The target is the small nuclear ribonucleoprotein Sm D2 from seed plants (Spermatophyta): MSRPMEEDAPSKNEEEEFNTGPLSVLMMSVKNNTHVLINCRNNRKLLGRVRAFDRHCNMVLENVREMWTEPGKTGKGKKKAQPVNKDRFISKMFLRGDSVIIVLRNPK

The starting binder is a nanobody, numbered sequentially rather than by an antibody scheme: EVQLVESGGGLVQPGGSLRLSCAASGFTFSDYLMSWVRQAPGKGLEWVATIFHIINLTYYVDSVKGRFTISRDNAKKSLYLQMNSLRAEDTAVYYCARGREDKPIVPIEGDFDHRGQGTLVTVSS

This is the structural model for those sequences.
Amino acid sequence: MSRPMEEDAPSKNEEEEFNTGPLSVLMMSVKNNTHVLINCRNNRKLLGRVRAFDRHCNMVLENVREMWTEPGKTGKGKKKAQPVNKDRFISKMFLRGDSVIIVLRNPK
Amino acid sequence: EVQLVESGGGLVQPGGSLRLSCAASGFTFSDYLMSWVRQAPGKGLEWVATIFHIINLTYYVDSVKGRFTISRDNAKKSLYLQMNSLRAEDTAVYYCARGREDKPIVPIEGDFDHRGQGTLVTVSS
């Protein structure tokens, strides 16, 4: 016995999950073209606009500022140099969802 | 082993059309963004187009917008480039390229871990 499956539209549960769950921040970014801040497991922070995403938090991002810190150069002294802040800009990128720790709405 | 094999290149007159294909094997094709890049004679590598594996979102270099269409068929593990209104400046070896697997952040314009051997497109009267 088989039952035909004809529907490609999002289910009610997916739409409600995207509107009310943690993915709602991503949905708002797509709909309103607003920025989000994403903390990633590789010690990177990403500030950018979400163009598309899926339920696993895989994302296409645009106009991204990637931010991280690196150890400063070690001088001849006994103490470590202070960390150095780094960034780069990425116009368009894919982000693997398994690297995402948290997504925050950026009020600006 | 990852393999990407391009085909469909050839000689075509200006204004003509060609369709390039790339057969992929050795990896889960549907999990990767895929791109076409090209190298004109005596020039460096130029990014042409990317198609994402989520929502089939596509991006193109400005010089080909409206003329080229990237597409994919995940069931056939194939990537395509439909090239219309070809110009002499489109003459190049065209390569199929896969986005990097080993990094979570994959920019679309220059971060590829595999490409094929290429297919030559010559646009000449």
């Amino acid at each position: 016995m088989s039952r035909p499956m004809e529907e490609d539209a999002p289910s009610k549960n997916e739409e409600e999950e995207f509107n009310t769950g943690p993915l709602s921040v991503l949905m708002m970014s797509v709909k309103n073209n607003t920025h989000v801040l994403i903390n990633c497991r590789n010690n990177r922070k990403l500030l950018g606009r979400v163009r598309a995403f899926d339920r696993h938090c895989n994302m296409v991002l645009e106009n991204v500022r990637e931010m991280w810190t690196e150890p400063g150069k070690t001088g001849k002294g006994k103490k470590k140099a202070q960390p150095v802040n780094k960034d780069r800009f990425i116009s368009k990128m894919f982000l693997r969802g398994d690297s995402v720790i948290i997504v925050l709405r950026n009020p600006k | 082993e990852v393999q990407l094999v391009e085909s469909g290149g050839g000689l075509v007159q200006p204004g003509g059309s060609l369709r390039l294909s790339c057969a992929a094997s050795g990896f889960t094709f549907s999990d990767y963004l895929m791109s076409w890049v090209r190298q004109a004679p005596g020039k460096g590598l130029e990014w042409v187009a990317t198609i994402f594996h989520i929502i089939n979102l596509t991006y193109y270099v400005d010089s080909v917008k409206g003329r080229f269409t990237i597409s994919r068929d995940n069931a056939k593990k194939s990537l395509y480039l439909q090239m219309n209104s070809l110009r002499a400046e489109d003459t190049a070896v065209y390569y199929c390229a896969r986005g990097r697997e080993d990094k979570p952040i994959v920019p679309i314009e220059g971060d590829f871990d595999h490409r094929g051997q290429g297919t030559l497109v010559t646009v000449s009267s």

All structures and outcomes here are computed predictions, and none reflects a measured affinity.

The first variant, F52→Y, underperforms the starting design in silico by a wide margin. The binder's F52, in CDR2, rests against the target's V60, M93 and F94, whereas the tyrosine variant cannot be placed reliably. The added hydroxyl is probably costly to bury among these nonpolar strand residues. The starting design remains the parent sequence.

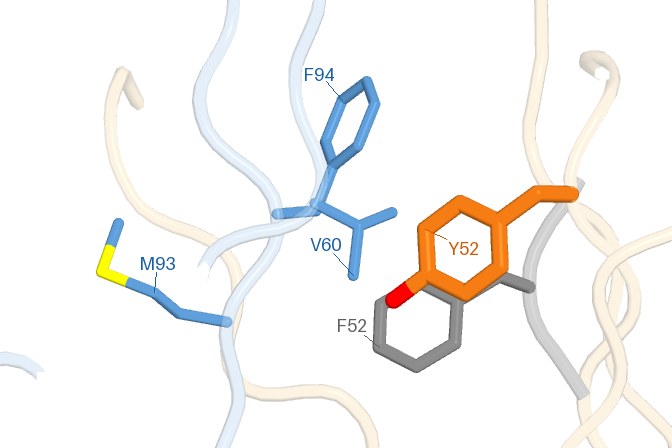
F52→Y beside target V60, M93 and F94, with the old side chain in gray, the new one in orange and target residues in blue. The close-ups each come from a single predicted structure, whose polar contacts are dashed; the text counts only contacts that most of the models share.

The neighbouring swap, H53→F, also underperforms severely. The binder's histidine lies against target F94, and no dependable complex emerges with phenylalanine. An aromatic ring alone therefore seems insufficient, and histidine's smaller size or polar nitrogens may matter.

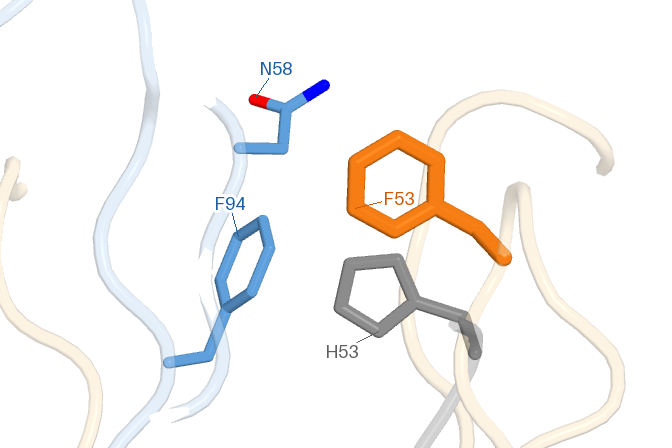
H53→F with target N58 and F94.

In CDR3, K103→P/P104→D falls far below the parent sequence. Binder K103 only grazes target R96, while P104 meets target N42 and S99 and forms a backbone hydrogen bond with R96. The variant has no well-defined binding mode. Moving the proline may distort the loop, or aspartate may fit poorly, but the two effects cannot be separated.

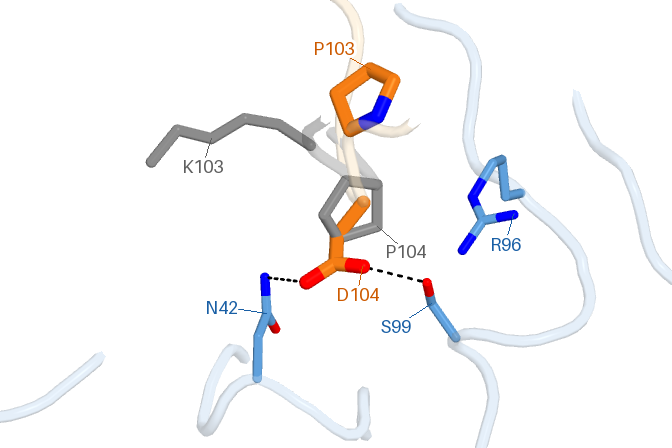
K103→P/P104→D near target N42, R96 and S99.

With V106→W, the nanobody underperforms in silico. This CDR3 valine leans on target F94 and pairs with its backbone, while the variant's placement is uncertain. Valine favors extended, strand-like conformations, and a bulky indole plausibly disturbs that pairing.

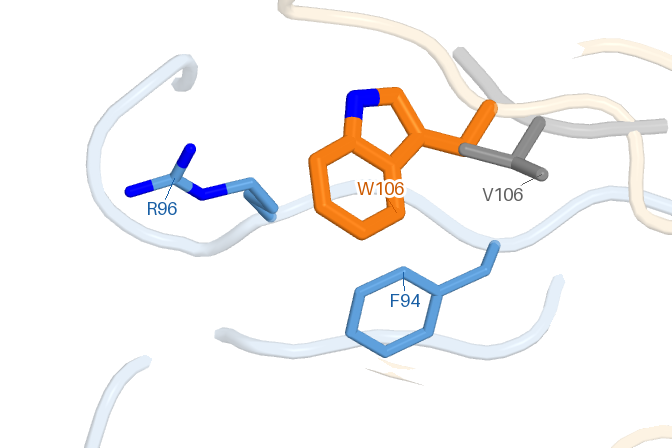
V106→W alongside target F94 and R96.

E101→R outperforms the parent sequence and is carried forward. This CDR3 position keeps its backbone hydrogen bond to target R96, the arginine now also lies against that residue, and binder K103 gains a backbone hydrogen bond to it. Simple charge pairing would favor glutamate, so the benefit more likely comes from how the loop settles around R96.

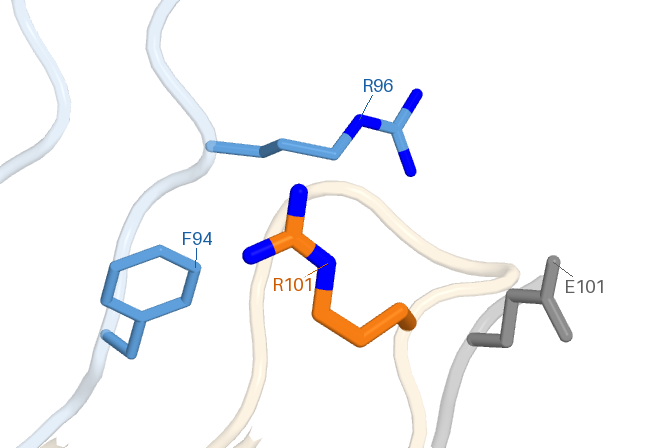
E101→R with target F94 and R96.

Further along CDR3, P107→D outperforms in silico and joins R101 in the parent sequence. Aspartate touches target I90 just as proline does, and the differences lie elsewhere. Target K92 gains a salt bridge with binder E109 and a contact with framework W47. In CDR2, I55 replaces I54 against target M59, and F52 loses target M93. Releasing the proline's backbone constraint may let the loop reach K92 more effectively.

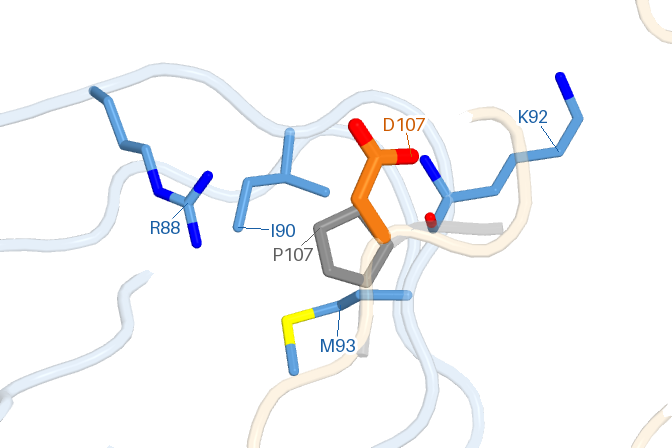
P107→D among target R88, I90, K92 and M93.

The double swap P104→V/V106→W underperforms heavily. Both binder positions retain their backbone bonds, and tryptophan contacts target F94. However, V104 keeps only S99 from the proline's packing against target N42, R96 and S99, and binder R101 and K103 lose their backbone hydrogen bonds to R96. The loop appears to loosen there. Since V106→W is unfavorable alone in the starting design, the loss cannot be assigned to V104.

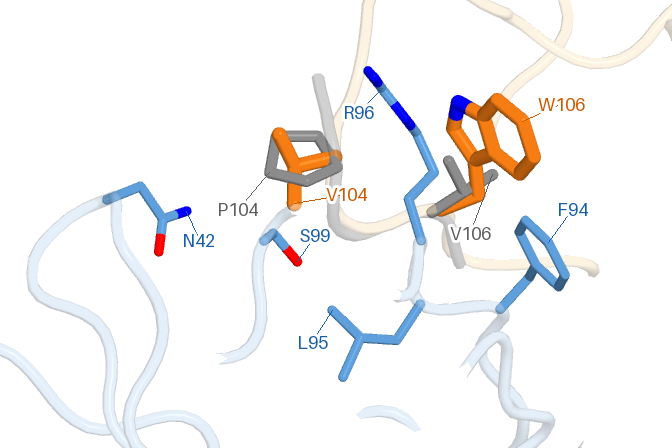
P104→V/V106→W with target N42, F94, L95, R96 and S99.

F52→Y/E109→R likewise ranks far beneath the parent sequence. In the parent, binder F52 contacts target V60 and F94 and binder E109 pairs with target K92; the variant yields no trustworthy arrangement. The tyrosine is already a liability alone, and arginine may compound it by turning attraction to the lysine into repulsion.

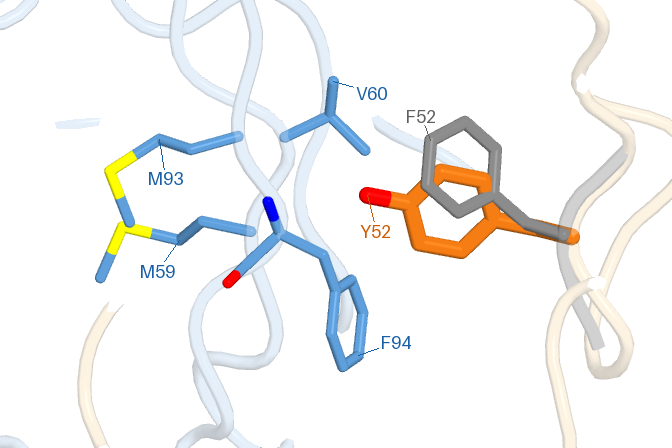
F52→Y, with the variant laid onto the earlier design's pose, beside target M59, V60, M93 and F94.

N56→I performs on a par with the parent sequence and is not retained. Neither residue at this CDR2 position engages the target consistently, which probably explains the indifference to polarity. Binder I55 picks up a contact with target F53, without evident benefit.

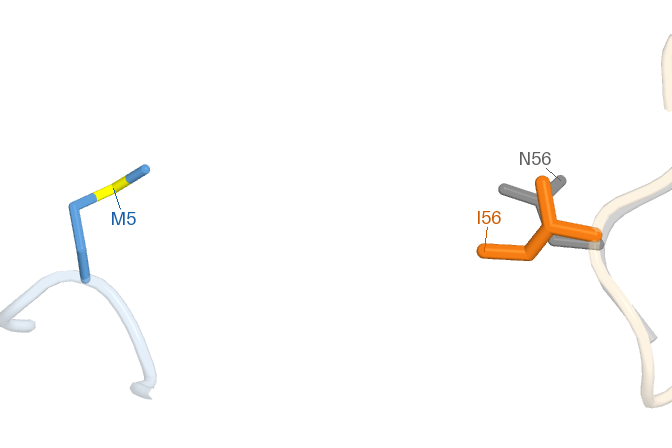
N56→I shown with target M5.

The swap P104→G also makes little difference in silico, so the proline stays. Glycine gives up the packing against target N42, R96 and S99 but preserves the backbone bond to R96, while binder I55 and I108 gain contacts with target F53 and F94, respectively. The main chain may matter more here than the ring, although the new contacts could be compensating.

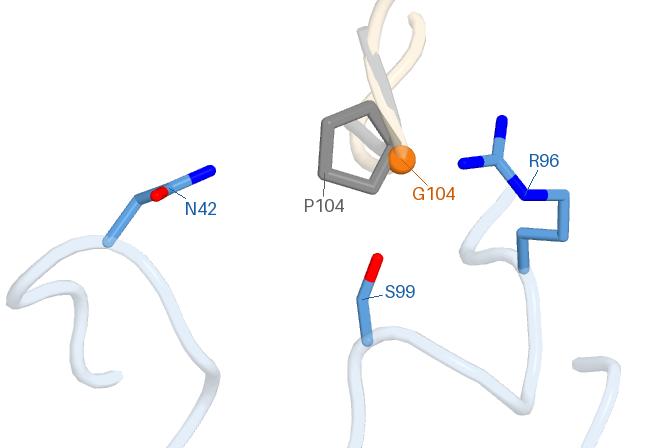
P104→G beside target N42, R96 and S99.

E109→D underperforms the parent sequence sharply. The binder's glutamate forms the salt bridge to target K92, and with aspartate the complex is no longer predicted with confidence. Because the swap keeps the charge and removes only a methylene, reach is the likely requirement.

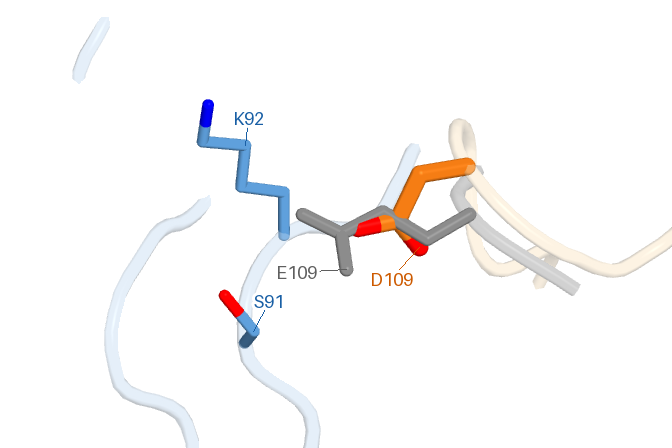
E109→D near target S91 and K92.

Back in CDR2, I54→G/N56→P roughly matches the parent sequence and is not adopted. Binder I54 touches target N58 and F94 in the parent, whereas glycine makes no lasting contact, and position 56 stays disengaged. This part of the loop seems to tolerate both a missing side chain and altered backbone flexibility.

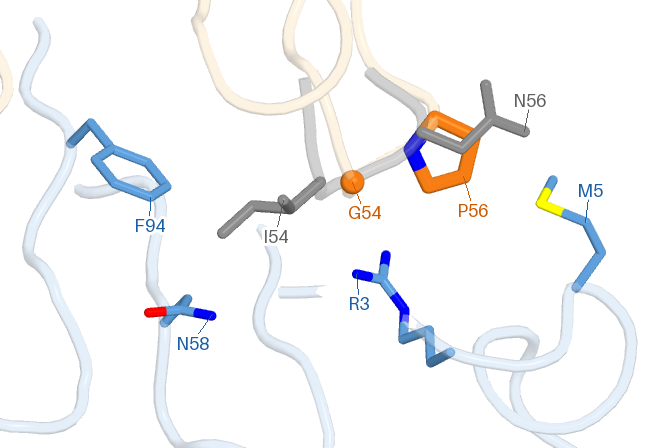
I54→G/N56→P with target R3, M5, N58 and F94.

A large drop in silico follows P104→N/I108→Q. In the parent, binder P104 pairs with the backbone of target R96, and binder I108 pairs with that of K92 while resting against K92 and M93. The variant finds no reliable fit. Glutamine may serve poorly in place of a nonpolar, strand-favoring isoleucine, though the asparagine could also be responsible.

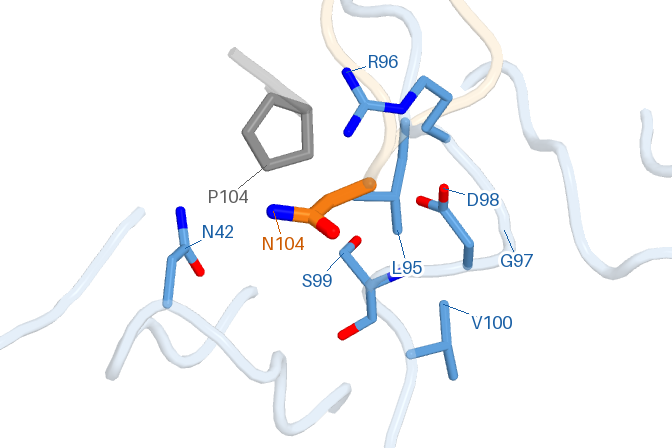
P104→N, with the variant laid onto the earlier design's pose, near target N42 and L95 through V100.

The variant N56→Y/I105→Y outperforms in silico and becomes the parent sequence. Binder I105, in CDR3, contacts target R44, L46, E66 and M93. Tyrosine gives up R44, keeps the others, extends to C40, N42 and L95, and hydrogen-bonds to N42 and E66. A ring bearing a hydroxyl appears well suited to this mixed nonpolar and polar patch.

Elsewhere, binder I108 gains target F94. Target R96 loses its hydrogen bond with binder K103 and its packing with P104, and sits near the like charge of R101. Since Y56 makes no persistent contact, Y105 is the likelier source of the gain, but no variant isolates it.

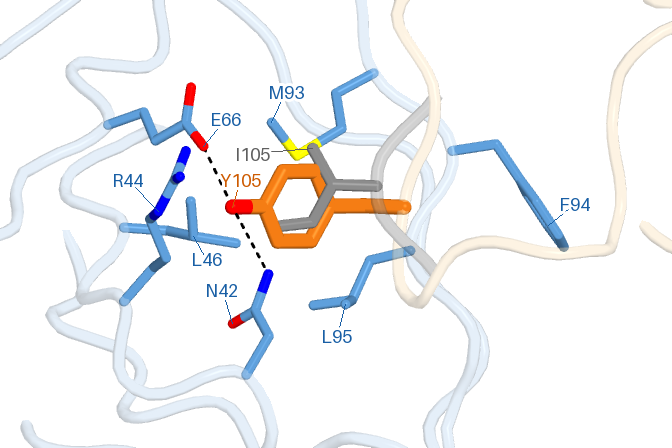
I105→Y among target N42, R44, L46, E66, M93, F94 and L95.

R101→Y comes out level with the parent sequence, which keeps its arginine. Tyrosine maintains the backbone hydrogen bond to target R96 and removes the close approach of positive charges. A positive side chain thus appears unnecessary at this binder position.

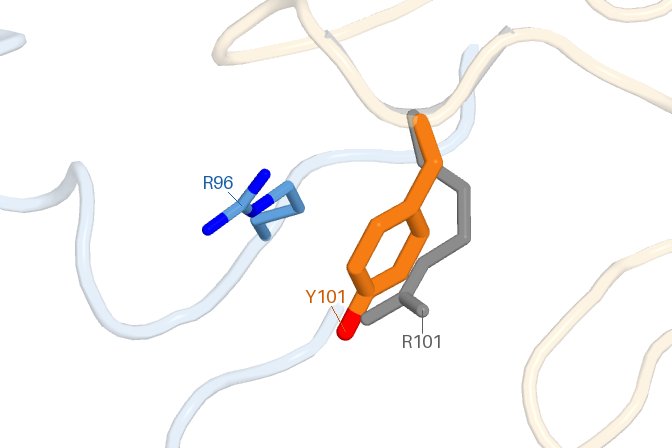
R101→Y next to target R96.

Y59→M neither outperforms nor underperforms appreciably, and is not carried forward. Methionine preserves this CDR2 position's contacts with target V60, E62 and K92 but loses the hydrogen bond to E62. Binder I55 and E109 add packing against target N58 and K92, respectively. Covering this surface may count for more than the hydroxyl does.

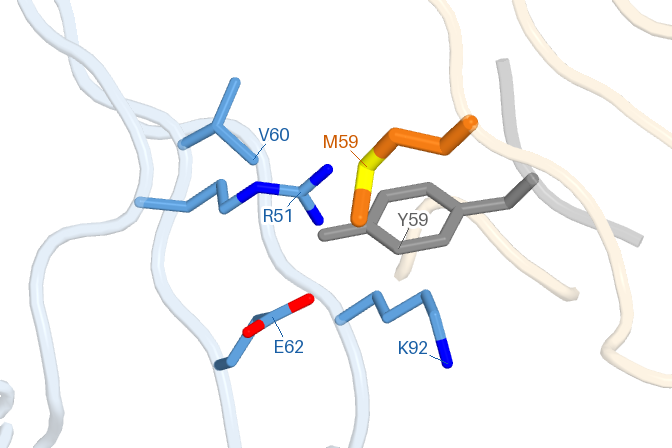
Y59→M with target R51, V60, E62 and K92.

With Y105→T/E109→F, the design greatly underperforms the parent sequence in silico. No convincing complex is predicted. Threonine is probably too short to span the patch that binder Y105 covers, including target N42 and E66, and phenylalanine cannot replace the salt bridge from binder E109 to target K92. Either loss could account for the result.

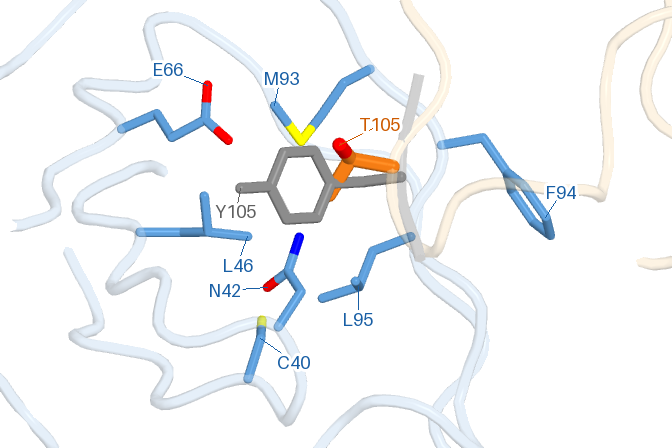
Y105→T among target C40, N42, L46, E66, M93, F94 and L95.

The best design overall carries N56→Y/E101→R/I105→Y/P107→D. It far outperforms the starting design in silico, and its interface is predicted with confidence.

Its sequence is: EVQLVESGGGLVQPGGSLRLSCAASGFTFSDYLMSWVRQAPGKGLEWVATIFHIIYLTYYVDSVKGRFTISRDNAKKSLYLQMNSLRAEDTAVYYCARGRRDKPYVDIEGDFDHRGQGTLVTVSS

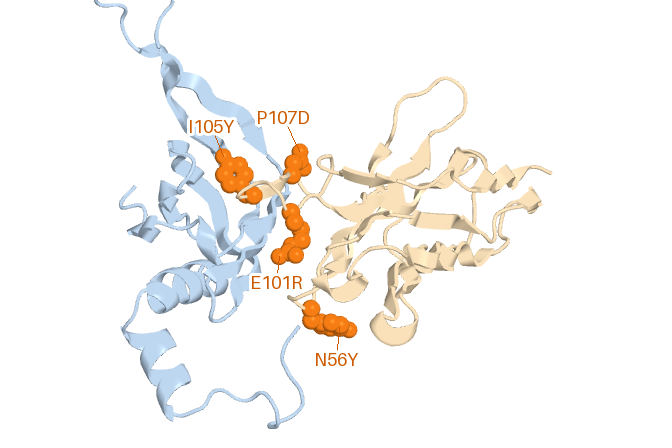
The whole final complex, with the target in pale blue, the binder in pale orange and side chains that differ from the start as orange spheres.

Against Sm D2, the predictions favor a CDR3 that runs along the target's strand and adjoining loop, with the backbones of binder positions 104, 106 and 108 bonded to target R96, F94 and K92. On that frame, they favor tyrosine at 105, whose ring can meet target L46, M93 and L95 while it hydrogen-bonds to N42 and E66, and glutamate at 109, long enough to reach target K92. Aspartate is preferred to proline at binder position 107. At 101, arginine is preferred to glutamate, and tyrosine does about as well as arginine. Valine at 106 and isoleucine at 108 are the safest choices, with proline or glycine at 104.

In CDR2, the predictions favor phenylalanine at 52, against target V60, and histidine at 53, against target F94. Binder position 59 accepts either tyrosine or methionine across target V60, E62 and K92. Position 56 tolerates varied chemistry, and 54 can lose its side chain, at least alongside P56. Binder L33, W47, I55 and L57 also line the modelled interface, but their preferences are untested.

The single changes predicted to harm binding are a hydroxyl on the binder's F52, phenylalanine at 53, tryptophan at 106 and a shorter acid at 109. Proline at 103, valine, aspartate or asparagine at 104, threonine at 105, glutamine at 108, and arginine or phenylalanine at 109 also warrant caution, although each appears only in a double swap. In these predictions, chemical similarity offers little protection where a side chain's length or polarity is closely matched to the target.